The surface that this nanobody covered lay on an FkbM family methyltransferase from Helicobacter. It was a largely hydrophobic patch, where a helical stretch met strands, with loops and a few charged side chains nearby.

The target sequence: MIDCGAYDGDTCLEFVRYVPEYEKIYALEPDSKLVPQLIENTKHLRCEVIPKGASHTKEIIYFAEENSGTSRISENNGIALEYDSIDNILKTNSMNMGGGHKNNSKPVSFIKIDIEGGELNALKGAKETITTYRPKLAICMYHRREDFITLPQFILSLNPHYKLYLRNRNPLAEDTILFAINDT

The starting binder: DVQLVESGGGLVQPGGSLRLSCAASGFTISDYNMSWFRQAPGKEREFIGAILHNGKIVYYAVSEKGRFTISRDNSKNTLYLQMNSLRPEDTAVYYCAAIDPKSRYIRESAVDYWGQGTLVTVSS

The two are predicted to dock like this:
């Protein structure tokens, strides 16, 4: 399982409840303030916490601290958030398993994406993983209005055999989750 | 005059199948996001699925888990709902709906045109 936007590990804990036979979780969280809590909450699981966000490519994005009214922004270089593609993260971890074993990549069965409007870029960075393993996808679709069209178009361009499901928990439609399931 | 007319409802045994049709007149269905909703007795109307105007994107409610298939035939200006493995809880009035493609939502409040509904009863 790959959990993009892992936050405090709540989805990782829920996933283990429904899939107790899981092999491994990669929990991606770029916010260094959240990573210690995420590690603590998931340390009893087969979970590797990766302090990066999912994007289409490797990048570093600097955010200013929430200092309203301060004139000393230059003294704060901001918080550097590291991003990378899922494809590169998995390739790097396969190499770091070292020792020349041929079975160093595992099938990816499930990808969750909840990253505050970066969902399309995360999917673009997972192109090889999705085309190779055809995982189940759970993607928050309420962060951008265009997501309603652009996310399913991209998913179907990678594999037209995906079936698309919507879960809308709120009548205001702010909680729409897209599920994509490969229909053999 | 815009009109949506559902047909194909009726009584079916549990585990059976039905195909619902929705014939549209007064507009071209490929200009709209076309959707199916249902309302069980004493419950709110709920989303079943939709085919977007481009015909390539089809959405389903998670609760259906692959039992239903939405399709359309533009030459007949008709929307279809194929329902398989029917259960007693699928008993409802089924509604065809047309949603303006400029709406980026599939909600009851976004529906421009409703059909009158067709009753499906799943009972032994």
């Amino acid at each position: 399982m790959i959990d993009c936007g892992a936050y405090d590990g709540d989805t990782c804990l829920e996933f283990v409840r429904y899939v107790p036979e899981y092999e491994k979780i990669y929990a991606l969280e770029p916010d260094s303030k959240l990573v210690p809590q995420l590690i603590e909450n998931t340390k009893h699981l087969r979970c590797e916490v990766i302090p990066k966000g999912a994007s289409h490519t490797k990048e570093i994005i600097y955010f200013a601290e929430e200092n309203s009214g301060t004139s000393r922004i230059s003294e704060n270089n901001g918080i550097a958030l590291e991003y990378d593609s899922i494809d590169n993260i998995l390739k790097t971890n396969s190499m770091n398993m070292g020792g020349g074993h041929k079975n160093n990549s595992k099938p990816v069965s499930f990808i969750k994406i909840d990253i505050e409007g970066g969902e399309l870029n995360a999917l673009k960075g997972a192109k090889e993983t999705i085309t190779t393993y055809r995982p189940k996808l759970a993607i928050c679709m309420y962060h951008r209005r265009e997501d309603f069209i652009t996310l399913p178009q991209f998913i179907l361009s990678l594999n037209p055999h995906y079936k698309l499901y919507l879960r809308n928990r709120n009548p205001l439609a702010e909680d729409t989750i897209l599920f994509a399931i490969n229909d053999t | 005059d815009v009109q949506l007319v559902e047909s194909g409802g009726g009584l079916v045994q549990p585990g059976g199948s039905l195909r619902l049709s929705c014939a549209a007149s007064g507009f071209t269905i490929s200009d709209y996001n076309m959707s199916w909703f249902r309302q069980a007795p004493g419950k709110e109307r709920e989303f079943i699925g939709a085919i977007l105007h481009n015909g390539k994107i089809v959405y389903y409610a998670v609760s259906e888990k692959g039992r239903f298939t939405i399709s359309r035939d533009n030459s007949k200006n008709t929307l279809y709902l194929q329902m398989n493995s029917l259960r007693p809880e699928d008993t409802a009035v089924y509604y065809c709906a047309a949603i303006d493609p400029k709406s980026r939502y599939i909600r009851e409040s976004a529906v421009d045109y409703w059909g009158q509904g067709t009753l499906v009863t799943v009972s032994s």

Every structure and outcome here was computed, with no binding experiment behind it. Residues were numbered sequentially along each chain, not by an antibody scheme.

At the start, the binder's CDR2 set L52, I57 and Y59 against the target's helical F148, I149 and P152. Framework residues Y60 and V62 made backbone hydrogen bonds with the target strand at L164 and L166, while CDR3 reached the target's R145, F148 and the loop around A173.

## Round 1: I57->N and R104->N

Under I57->N and R104->N, the predicted affinity fell steeply. The binder's I57 had rested on target I149 and P152, and its R104 on target R145, but the variant could not be placed reliably. With both replacements made together, neither could be singled out.

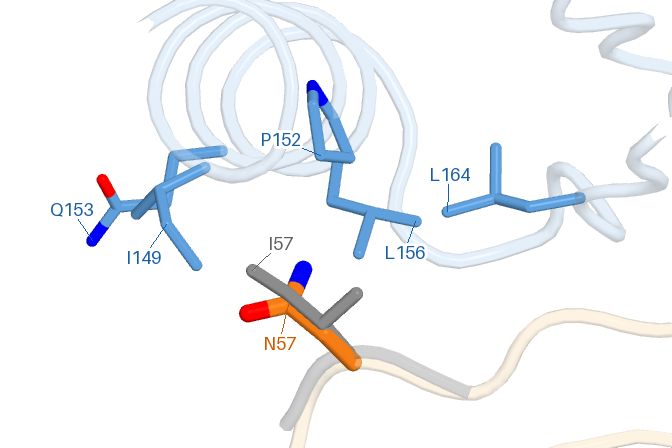
I57->N laid onto the earlier pose, with the old side chain gray, the new one orange and target residues, including I149 and P152, blue. Each close-up shows one of several predicted models, with close polar atoms joined by dashes; the description keeps to bonds found in a majority of the models.

## Round 2: Y59->W

Given Y59->W, the binder was expected to bind far worse. The tyrosine had nestled among target F148, P152, L164, L166 and L178, hydrogen-bonding to the backbone of F148. Tryptophan yielded no dependable pose, perhaps because its double ring was too bulky for that pocket.

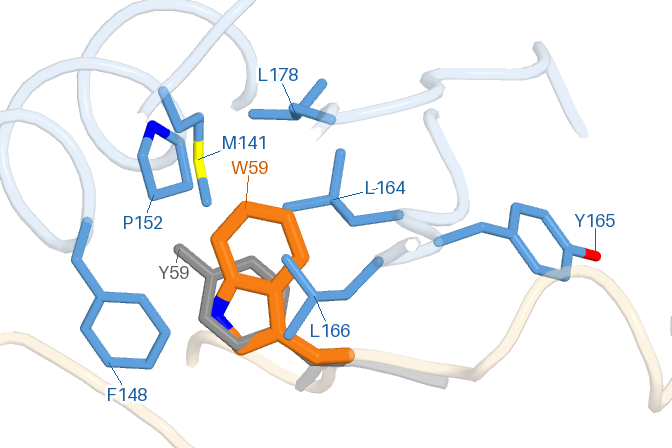
Y59->W among target F148, P152, L164 and L166.

## Round 3: Y59->N

The binder bearing Y59->N was predicted to engage the target far less tightly than the starting design. No convincing complex emerged. A small, polar amide was presumably a poor substitute for a ring among hydrophobic side chains.

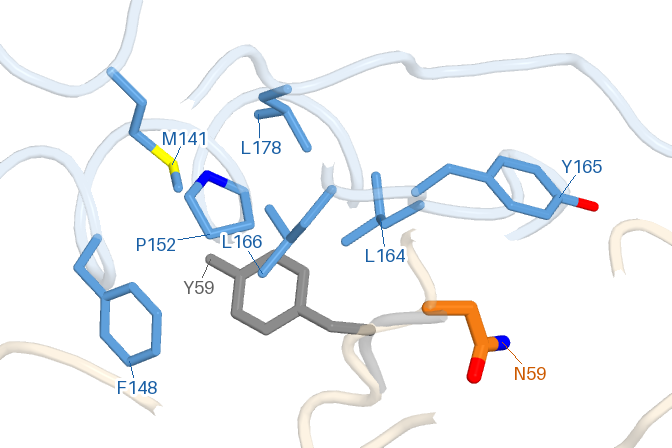
Y59->N laid onto the earlier pose, near target F148, P152 and L166.

## Round 4: Y59->V

With Y59->V, the computed affinity dropped sharply, and the pose was again uncertain. Valine was hydrophobic but short, which suggested that the pocket demanded reach and shape as well as a nonpolar surface.

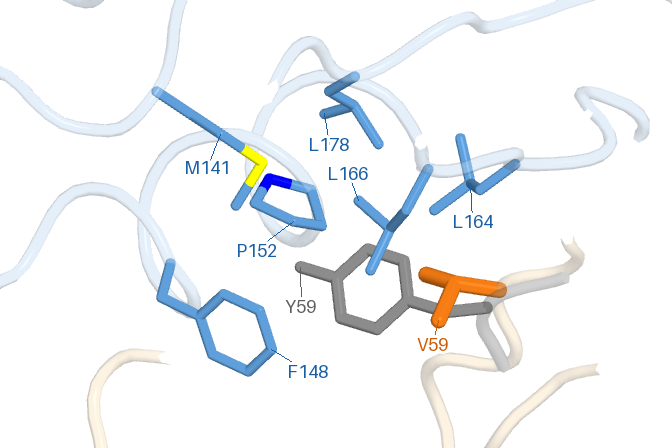
Y59->V beside target F148, L164, L166 and L178.

## Round 5: V58->F

Given V58->F in CDR2, the binder was predicted to bind about as well as before. Either side chain only grazed target L164, so the larger ring probably had little to grip. Elsewhere, binder R107 gained a hydrogen bond to the backbone of target A173, while binder V62 lost its backbone bond to target L166. The starting design stayed in place.

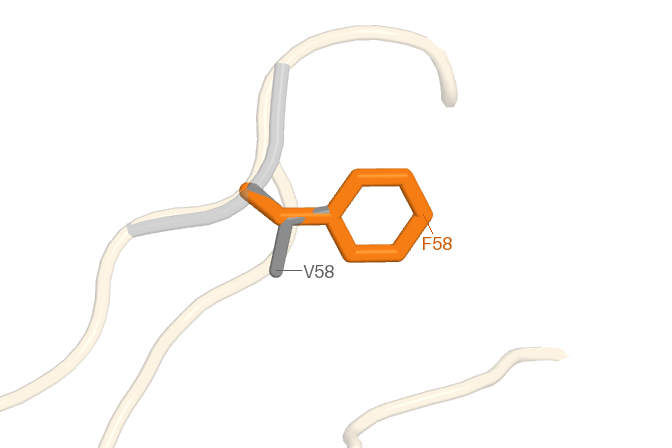
V58->F, with no target residue close enough to be drawn.

## Round 6: R104->N

The binder bearing R104->N was modelled as holding the target more tightly, and it became the best design so far. Both residues lay against target R145, so the gain may have come from removing a positive charge beside another. This also pointed to I57->N as the likely source of the loss in round 1.

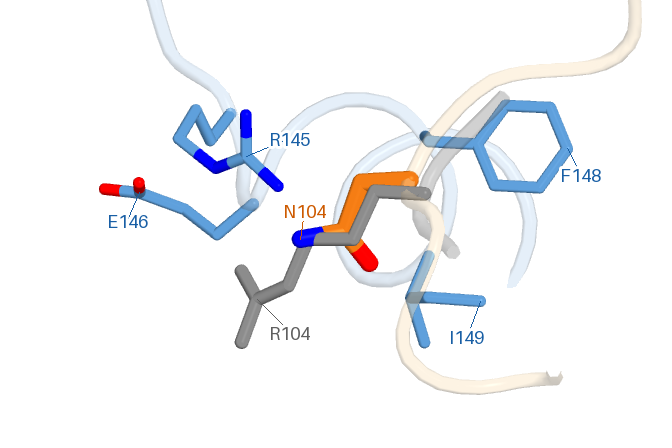
R104->N near target R145, E146, F148 and I149.

## Round 7: K56->I

Under K56->I in CDR2, the predicted affinity rose, and this replacement was carried forward alongside N104. Lysine and isoleucine each merely brushed target L156. A hydrophobic neighbour may have suited that leucine, but the contacts did not explain the gain.

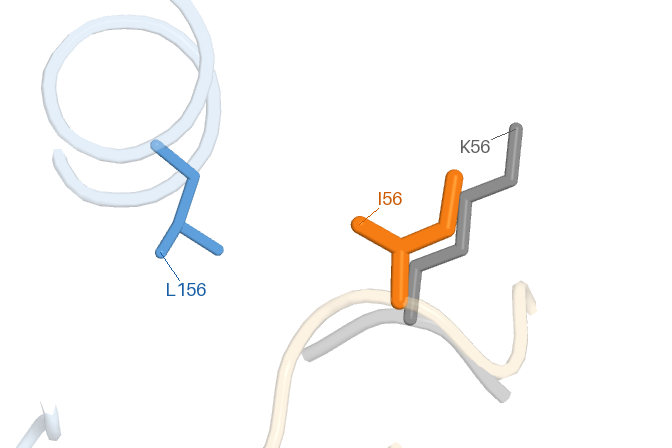
K56->I beside target L156.

## Round 8: I57->L

Given I57->L, the binder was expected to bind far worse than the best design so far. Leucine kept the contacts with target I149 and P152 and even added Q153, so no lost contact accounted for the result. The site may have depended on the shape of isoleucine, which branches closer to the backbone.

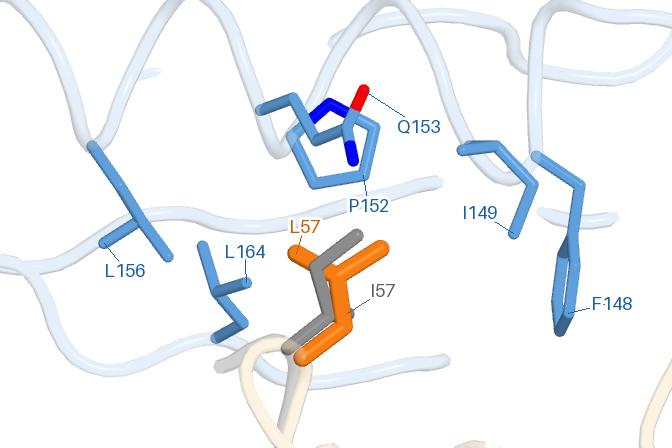
I57->L against target I149, P152 and Q153.

## Round 9: Y59->A and N104->L

The binder bearing Y59->A and N104->L was predicted to hold on far more weakly. Its Y59 had filled the target pocket, here also touching M141, and its N104 had met target R145; the variant had no trustworthy pose. Losing the ring was a plausible cause, given earlier rounds, though this pair did not isolate it.

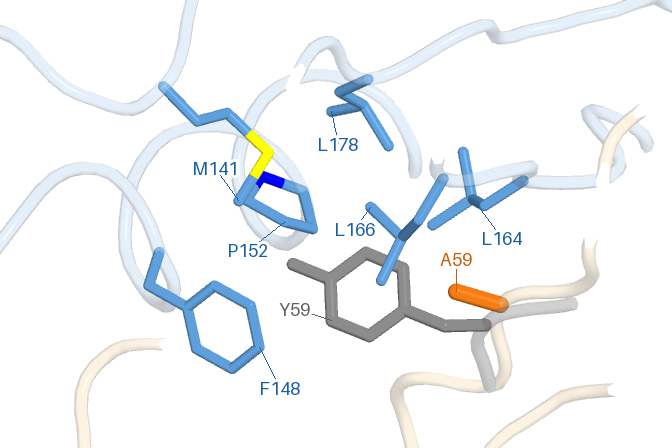
Y59->A among target M141, F148, P152 and L166.

## Round 10: I57->T and I106->L

Under I57->T and I106->L, the computed affinity fell a long way, and the binder's placement became unclear. Previously its I57 had covered target I149 and P152, and its I106 had leaned on target F148. Threonine's polar hydroxyl, leucine's different branching, or both could have spoiled that fit.

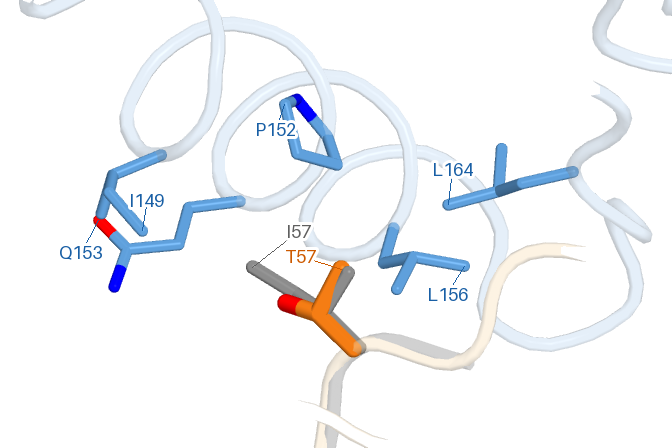
I57->T near target I149, P152 and Q153.

## Round 11: I57->Y

Given I57->Y, the binder was predicted to bind much worse, with no reliable arrangement on the target. A long aromatic side chain probably could not settle where isoleucine had met target I149 and P152.

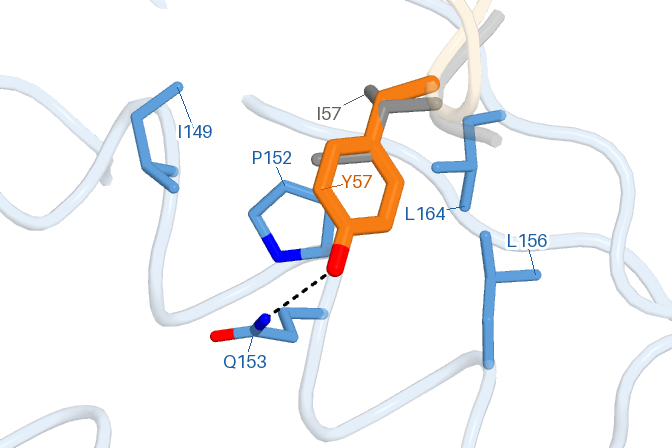
I57->Y beside target I149, P152 and L156.

## Round 12: N104->S and R107->N

The binder bearing N104->S and R107->N was expected to engage the target less tightly than the best design so far. Serine only skimmed target R145 and F148, where asparagine had sat against R145. Binder R107 had by then been hydrogen-bonded to the backbone of target P171, whereas N107 found no lasting contact. Either shortening could have been responsible.

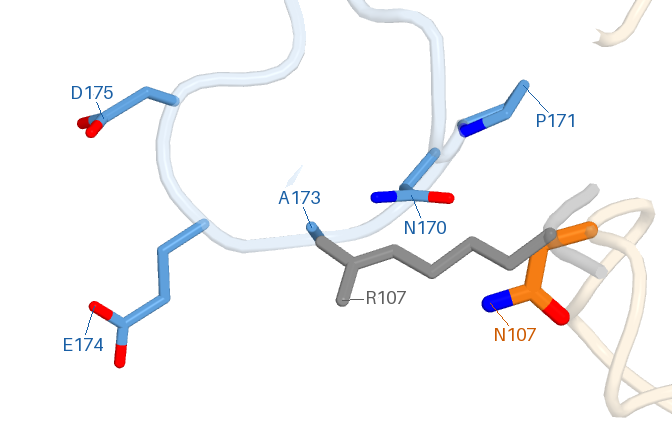
R107->N near target P171, A173 and E174.

## Round 13: N104->L and Y105->H

Under N104->L and Y105->H, the predicted affinity moved upward, and both joined I56 in the best design so far. Leucine still lay against target R145, perhaps suiting the hydrocarbon part of that arginine, and histidine, like tyrosine, scarcely reached target F148. Binder I106 gained contact with target L166, while binder R107 lost its bond to target P171. The credit could not be assigned to either replacement alone.

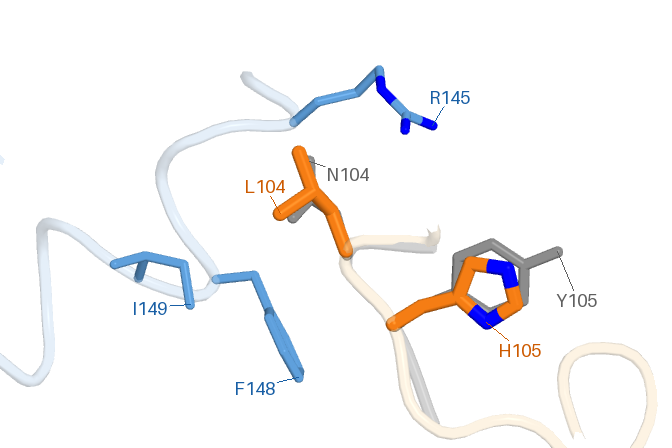
N104->L and Y105->H with target R145, F148 and I149.

## Round 14: Y59->F

Given Y59->F, the binder was expected to bind much as before, and tyrosine was retained. Phenylalanine lost the hydrogen bond to the backbone of target F148 but kept the pocket contacts, suggesting that the ring mattered more than the hydroxyl. Elsewhere, binder I57 traded target I149 for Q153, binder V62 stopped packing against target L166, and the backbone of binder K102 gained a hydrogen bond to target R145.

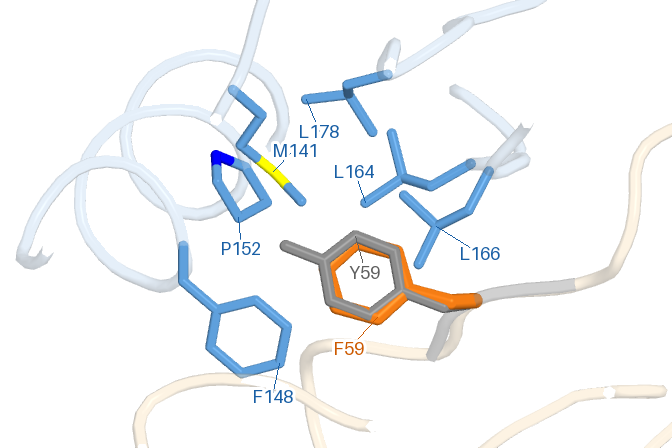
Y59->F among target F148, P152, L164, L166 and L178.

## Round 15: I57->D

The binder bearing I57->D was modelled as engaging the target far less tightly, and no credible pose remained. Setting a carboxylate against target I149 and P152 would likely have stripped it of water without offering a partner charge.

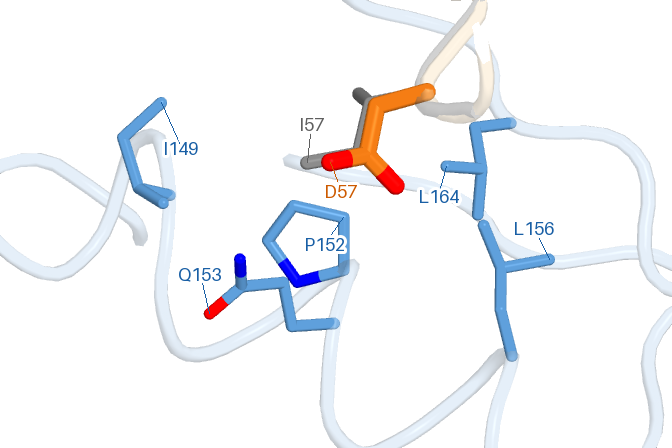
I57->D laid onto the earlier pose, near target I149 and P152.

## Round 16: Y59->L and L104->I

Under Y59->L and L104->I, the predicted affinity dropped steeply. Binder L59 still touched target F148, L164 and L166, but lost P152, L178 and the hydrogen bond. Binder I104 kept the contact with target R145, and binder I57 picked up target Q153. An underfilled pocket seemed the likelier cause, although the replacements were not tested apart.

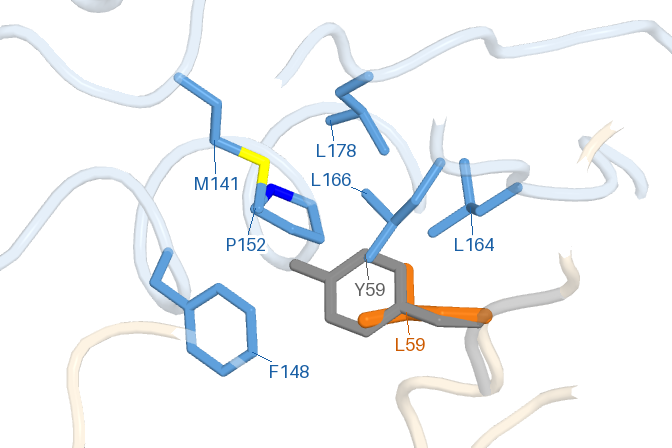
Y59->L among target F148, P152, L166 and L178.

## The resulting design

The best design overall came from round 13. It carried K56->I, R104->L and Y105->H relative to the start and was predicted to bind far better, through a confidently modelled interface.

Its sequence: DVQLVESGGGLVQPGGSLRLSCAASGFTISDYNMSWFRQAPGKEREFIGAILHNGIIVYYAVSEKGRFTISRDNSKNTLYLQMNSLRPEDTAVYYCAAIDPKSLHIRESAVDYWGQGTLVTVSS

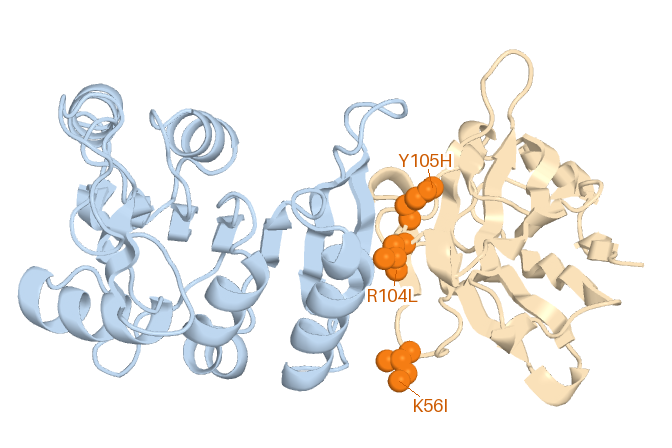
The whole final complex, with the target pale blue, the binder pale orange and side chains that differ from the start as orange spheres.

So what did this target want from a binder? The predictions favored a single aromatic ring at binder position 59, tyrosine or phenylalanine, in the pocket between the target's helix and strands. They favored isoleucine at 57, against target I149 and P152. Around these, binder L52 and I106 covered target F148, while binder Y60 and V62 paired with the target strand, though none of those was tested alone.

At the edges, the predictions preferred isoleucine to lysine at binder position 56, and an uncharged residue at 104 facing target R145: asparagine or, better still, leucine together with H105. The things to avoid, on this computed evidence, were arginine at 104, shortening 104 and 107 together, an oversized or nonaromatic side chain at 59, and polar, charged, bulky or even differently branched residues at 57.